Side-chain replacements in a nanobody modelled against a Photorhabdus cytoplasmic protein

The starting design is a 126-residue nanobody that sets its three CDR loops against a patch of helices and adjoining loops on a cytoplasmic protein from Photorhabdus. All structures and outcomes described here are computed predictions, not laboratory measurements.

Target sequence: MRVISRTPFIEAQKRFPNERDAIQGVYLLLKSLNVKTPLELKQYFPSLDRFKYRARWWCIDIGGNNVRLLAFIEFSMGHCYIKHILSHTEYDKLTDYYRRNRA

Starting nanobody: EVQLVESGGGLVQPGGSLRLSCAASGRTSRILSMAWYRQAPGKGRELVAGIAIYVGPDYADSVKGRFTISRDNAKNTLYLQMNSLRPEDTAVYYCAASLAFFSGNFRPMERYVDYWGQGTLVTVSS

Predicted structure:
């Protein structure tokens, strides 16, 4: 897939040093995949789940449950726009924000 | 159409070493994650060590520093080097492979294992 961009992954590796290899591995796998549907992507990432409060936003767990990736994914074009890479706690707070401020 | 065949189990004295092998054959190119599990008599199956594409190994706390998982991609073979063996390491050891990617925490992998080996018995006893 076309991953826009690498920068959030580099920054997350600095913030979460114990998850560095896992964060890099997710980036490399996303780049290498040629998937057209959420079901196909979920076969590679079992934690893939829809983000309720924004259309076409998706969540993937990194390093088990410690770090979460949030992205806008256009499956028809194979484009993945990285929105956030956060701790579990930060993700919960962000979810509350988007719930109150629906687009 | 992936087959996993374990070997290298046996009887060993405490403090001894064994090396387990798991030969993968068939359509192995889609395997993204592999692990060793073990099951002691009367206990549940537990993760020992895991490894995935792009990601270095992870270990259960009980085996850290004593066991080493590695993968030879050219031979499609997974290894478990077991050193400083203890009686509590006695178990049937299973090779497991998944088409899914697991990063840094392999505890959830068991539900997503696509292929299991038959197991190889390791007995650590005087």

Numbering runs sequentially along each chain. In CDR3, Phe101 lies against target Gly25, Val26, Leu29 and Phe45 and forms a backbone hydrogen bond with Tyr44. Binder Ala100, Phe102 and Tyr112 gather around target Pro46. Binder Ser103 meets target Ala22 and hydrogen-bonds to Gly63, while binder Asn105 rests on Gly64. Leu32 of CDR1 contacts target Leu29 and Tyr44, and Tyr54 of CDR2 covers target Gly25 and Leu28. Each mutant is made from, and compared with, the best design so far, called the parent sequence.

Next to the parent sequence, the V55L mutant is predicted to bind worse. Val55 in CDR2 only grazes target Asp21 and Ala22. The leucine mutant has no reliable pose, so the cost of the longer side chain is unexplained.

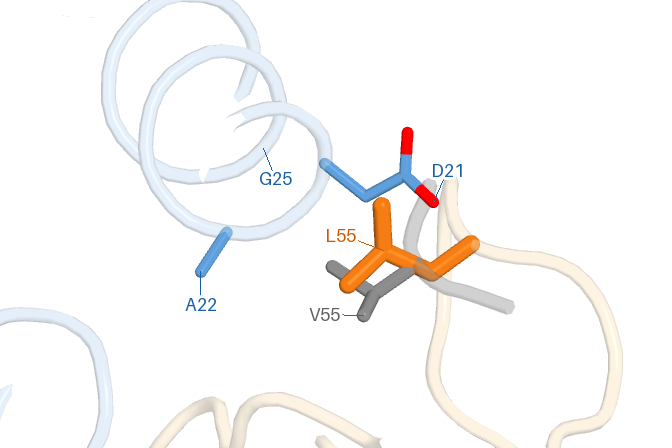
V55L, with the old side chain in gray, the new one in orange, and target Asp21, Ala22 and Gly25 in blue. Throughout, dashed lines are the polar contacts of just the one model drawn; the text counts only contacts that most of the models share.

In the modelled complex, G56R binds less favorably than the parent sequence. Gly56 in CDR2 lightly touches target Asp21. Arginine could in principle pair with that carboxylate, but the mutant cannot be placed with confidence.

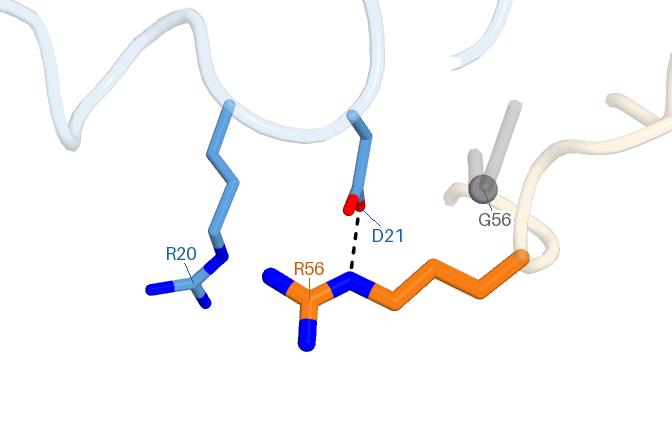
G56R beside target Arg20 and Asp21.

Y54F/F102L is a probable impairment. It removes the hydroxyl from the ring over target Gly25 and Leu28, and an aromatic face from target Pro46. Either loss could matter, but the pose is uncertain and the replacements cannot be separated.

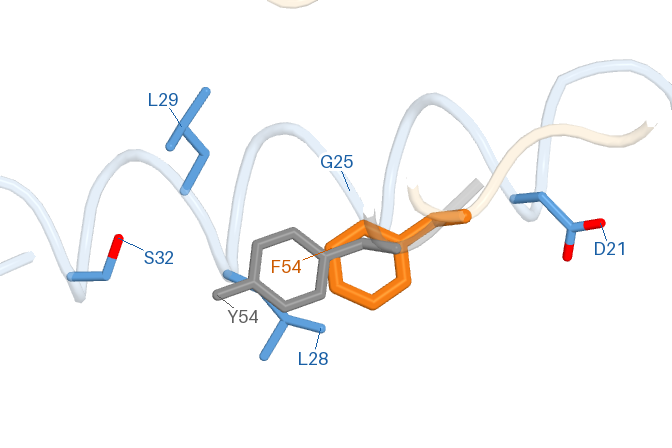
Y54F with target Asp21, Gly25, Leu28, Leu29 and Ser32.

The V55Y mutant is expected to bind less tightly than the parent sequence. A large ring replaces the valine at the edge of target Asp21 and Ala22, and no dependable pose results. Together with V55L, this suggests that bulk alone does not help here.

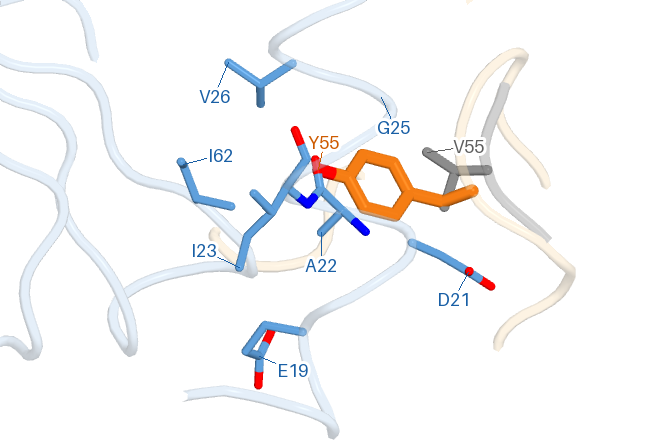
V55Y laid onto the parent pose, with target residues including Asp21, Ala22, Gly25 and Val26.

Compared with the parent sequence, S103L/N105S is predicted to bind worse. Leucine lacks the hydroxyl that serine offers the backbone of target Gly63, and the second replacement shortens the side chain lying on target Gly64. With the mutant's placement unresolved, neither can be singled out.

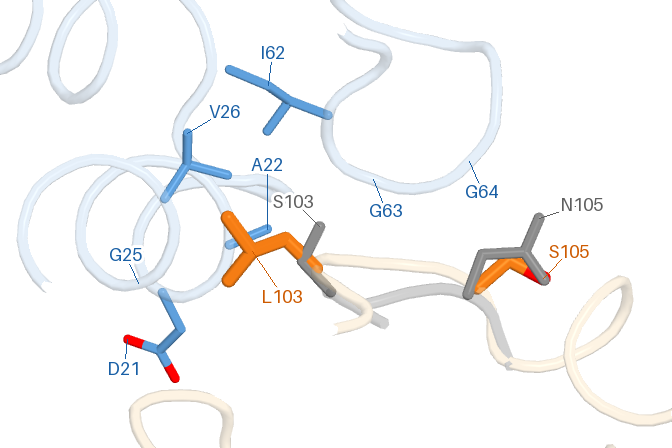
S103L/N105S laid onto the parent pose, with target residues including Ala22, Ile62, Gly63 and Gly64.

As modelled, L99Q binds more favorably than the parent sequence and is carried forward. Both side chains at this CDR3 position only brush target Gln43 and Tyr44, but binder Ser103 gains a backbone hydrogen bond with target Gly64. A polar amide may suit this marginal site and let the loop settle differently.

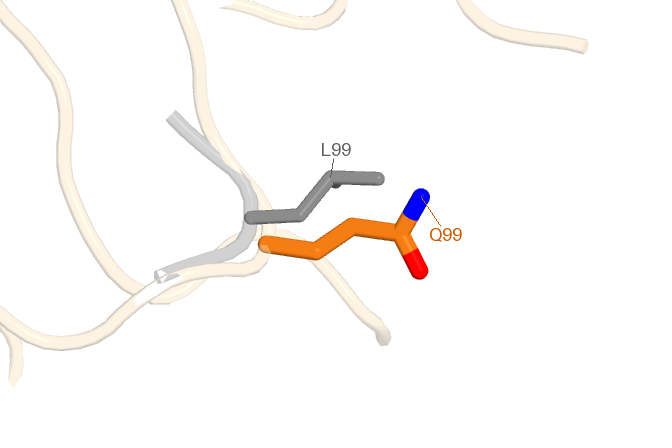
L99Q, with no target residue near enough to be drawn.

G56R, made on the Gln99 parent sequence, is a probable impairment. Gly56 now has no persistent target contact, and arginine just reaches target Asp21 without forming a salt bridge. So little contact may not repay the loss of glycine's backbone freedom.

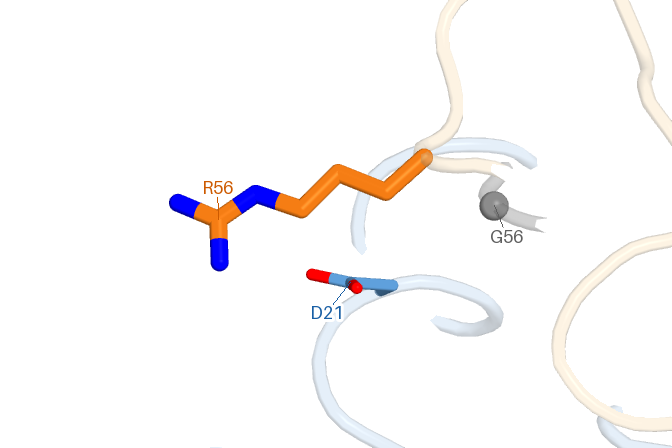
G56R beside target Asp21.

A100L/F102Y is expected to bind far less tightly than the parent sequence. Both original residues press against target Pro46, and the mutant has no credible pose. Enlarging them may crowd the proline, although their separate effects are unknown.

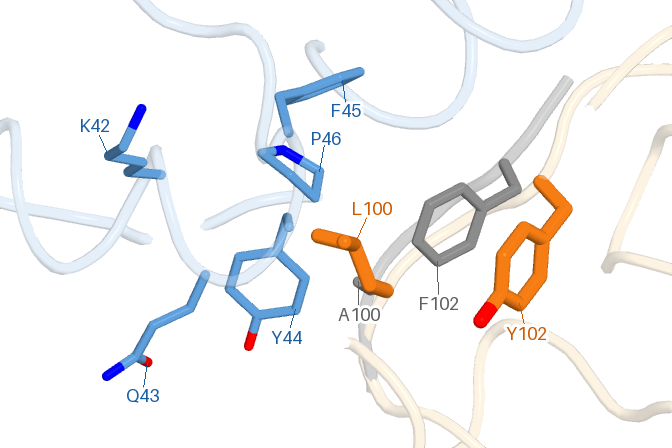
A100L/F102Y laid onto the parent pose, with target Lys42 through Pro46.

Next to the parent sequence, S103F is predicted to bind far worse. Ser103 sits against target Ala22 with its backbone bonded to Gly64, whereas the mutant cannot be reliably positioned. A phenyl ring is probably too large for a spot where the two backbones approach so closely.

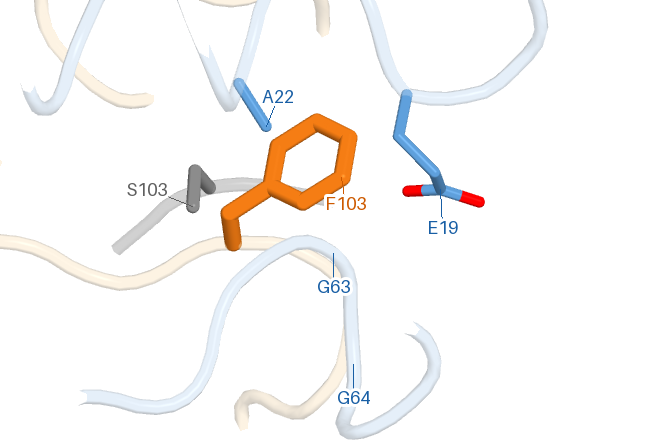
S103F with target Glu19, Ala22, Gly63 and Gly64.

A100S is computed to bind far less favorably than the parent sequence. The alanine methyl rests on target Pro46, and adding a single hydroxyl leaves no convincing pose. The site probably tolerates little extra size or polarity, since a buried hydroxyl needs a partner to replace the water it sheds.

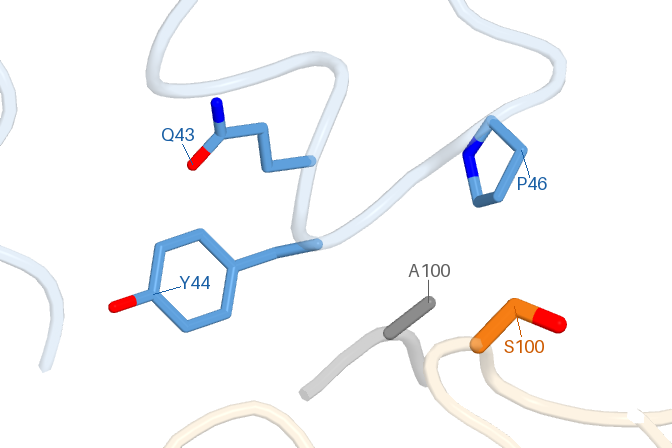
A100S with target Gln43, Tyr44 and Pro46.

Y54R/F101V is a probable impairment, and a large one. In the parent sequence, Tyr54 covers target Gly25, Leu28 and Leu29, and Phe101 meets target Gly25, Leu29 and Phe45. The mutant's pose is uncertain. A charged chain and a short branched one presumably cover this nonpolar surface poorly, though the loss cannot be divided between them.

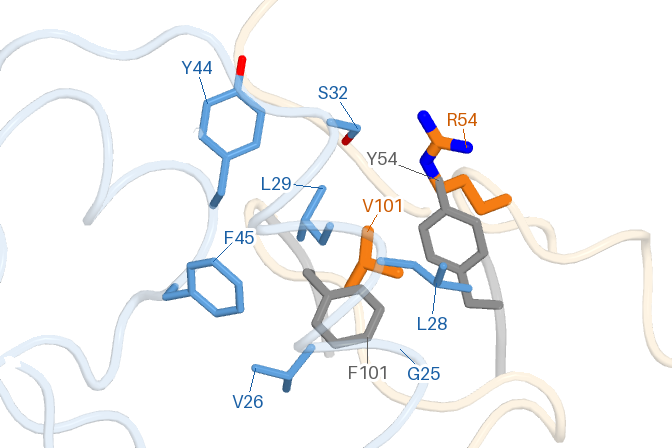
Y54R/F101V with target residues including Gly25, Leu28, Leu29, Tyr44 and Phe45.

The L32N mutant is expected to bind much less tightly than the parent sequence. Binder Leu32 lies against target Leu29 and Tyr44, and no clear binding mode emerges without it. Asparagine is roughly similar in shape but polar, which points to lost hydrophobic contact.

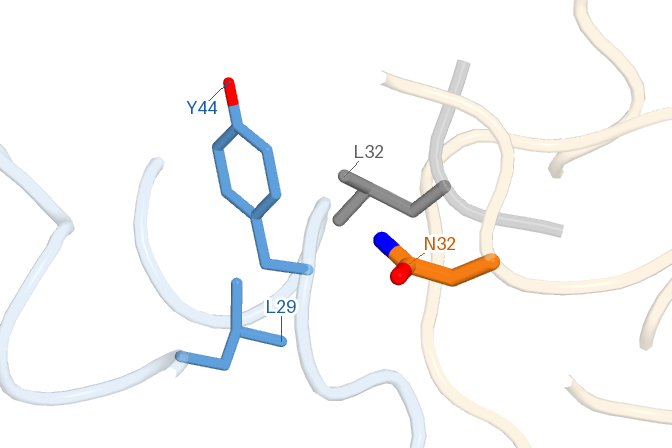
L32N with target Leu29 and Tyr44.

Compared with the parent sequence, S103P is predicted to bind better, and it is retained. Proline keeps the contact with target Ala22 and adds Val26 and Ile62. The backbone hydrogen bond moves from target Gly64 to Gly63, and binder Asn105 again rests on Gly64. The compact ring seems to fill nonpolar space that does not accommodate phenylalanine, and it may also stiffen CDR3.

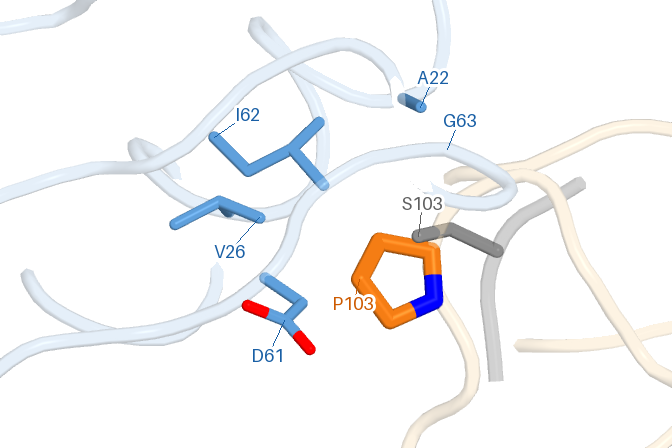
S103P with target Ala22, Val26, Asp61, Ile62 and Gly63.

In the modelled complex, P108G binds less favorably than the parent sequence. Neither residue at this CDR3 position makes lasting contact with the target, so contacts do not explain the result. Glycine may loosen a loop that proline holds in shape.

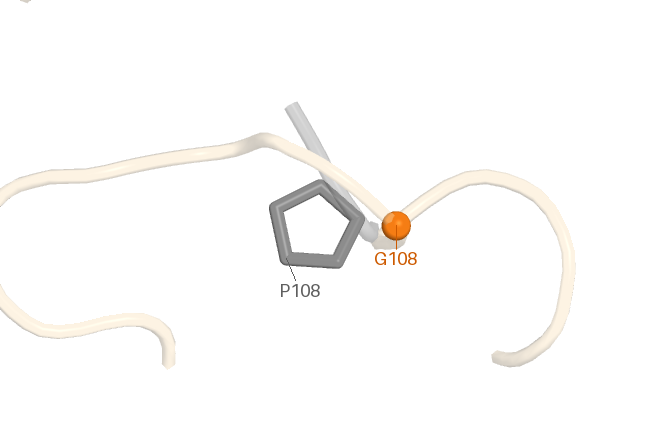
P108G, with no target residue within drawing distance.

Q99N is a probable impairment. Asparagine, like glutamine, only skims target Gln43 and Tyr44, leaving no evident cause in the contacts. The two differ by one methylene, so an amide alone is apparently not enough.

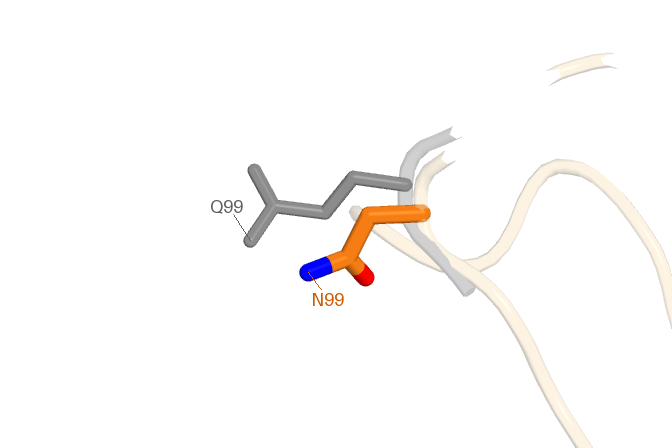
Q99N, with no target residue close enough to show.

V55L/G56R is expected to bind more tightly than the parent sequence, and both replacements are kept. Leu55 lightly touches target Gly25 as well as the Asp21 and Ala22 that valine reached. Where glycine had no steady partner, Arg56 lies against target Asp21 and forms a salt bridge with it, despite the like charge of target Arg20 nearby. Each replacement was unfavorable alone in earlier backgrounds, so Leu55, Pro103 or both may help position the arginine.

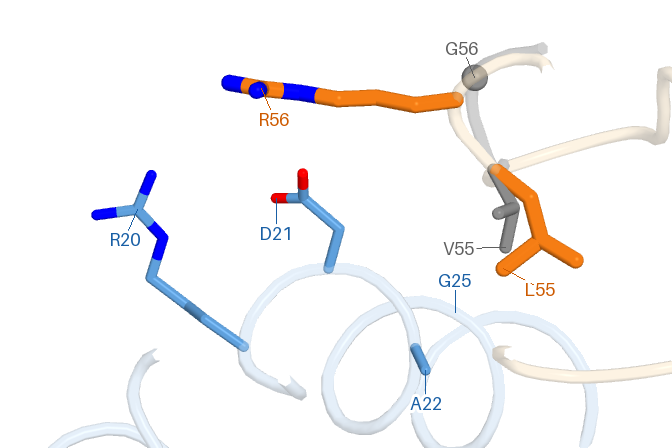
V55L/G56R with target Arg20, Asp21, Ala22 and Gly25.

The best design of the series carries V55L/G56R/L99Q/S103P. It is predicted to bind far better than the starting design, and its interface is modelled with moderate confidence.

Final nanobody: EVQLVESGGGLVQPGGSLRLSCAASGRTSRILSMAWYRQAPGKGRELVAGIAIYLRPDYADSVKGRFTISRDNAKNTLYLQMNSLRPEDTAVYYCAASQAFFPGNFRPMERYVDYWGQGTLVTVSS

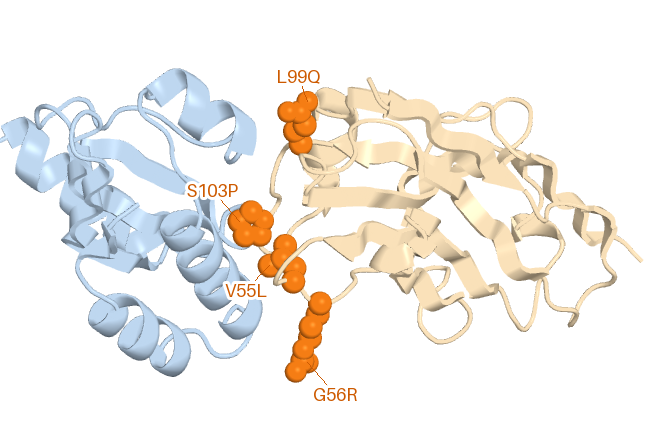
The final complex, with the target in pale blue, the binder in pale orange and the side chains that differ from the start as orange spheres.

The predictions favor a binder with a closely fitted nonpolar center. Binder Leu32 and the aromatic pair Tyr54 and Phe101 cover the surface around target Gly25, Leu28, Leu29, Tyr44 and Phe45. Target Pro46 is best met by a small nonpolar Ala100 alongside Phe102 and Tyr112, although positions 54, 101 and 102 were changed only in double mutants and 112 was never varied. Proline is preferred at binder position 103, against target Ala22, Val26 and Ile62. At the rim, binder Arg56 pairs with target Asp21, but is favored only in the design that also has Leu55 and Pro103. Binder Gln99 and Pro108 are worth keeping despite little or no target contact. The predictions argue against polar side chains at binder positions 32 and 100, large rings at 55 and 103, glycine at 108, and giving up the rings at 54 and 101 together.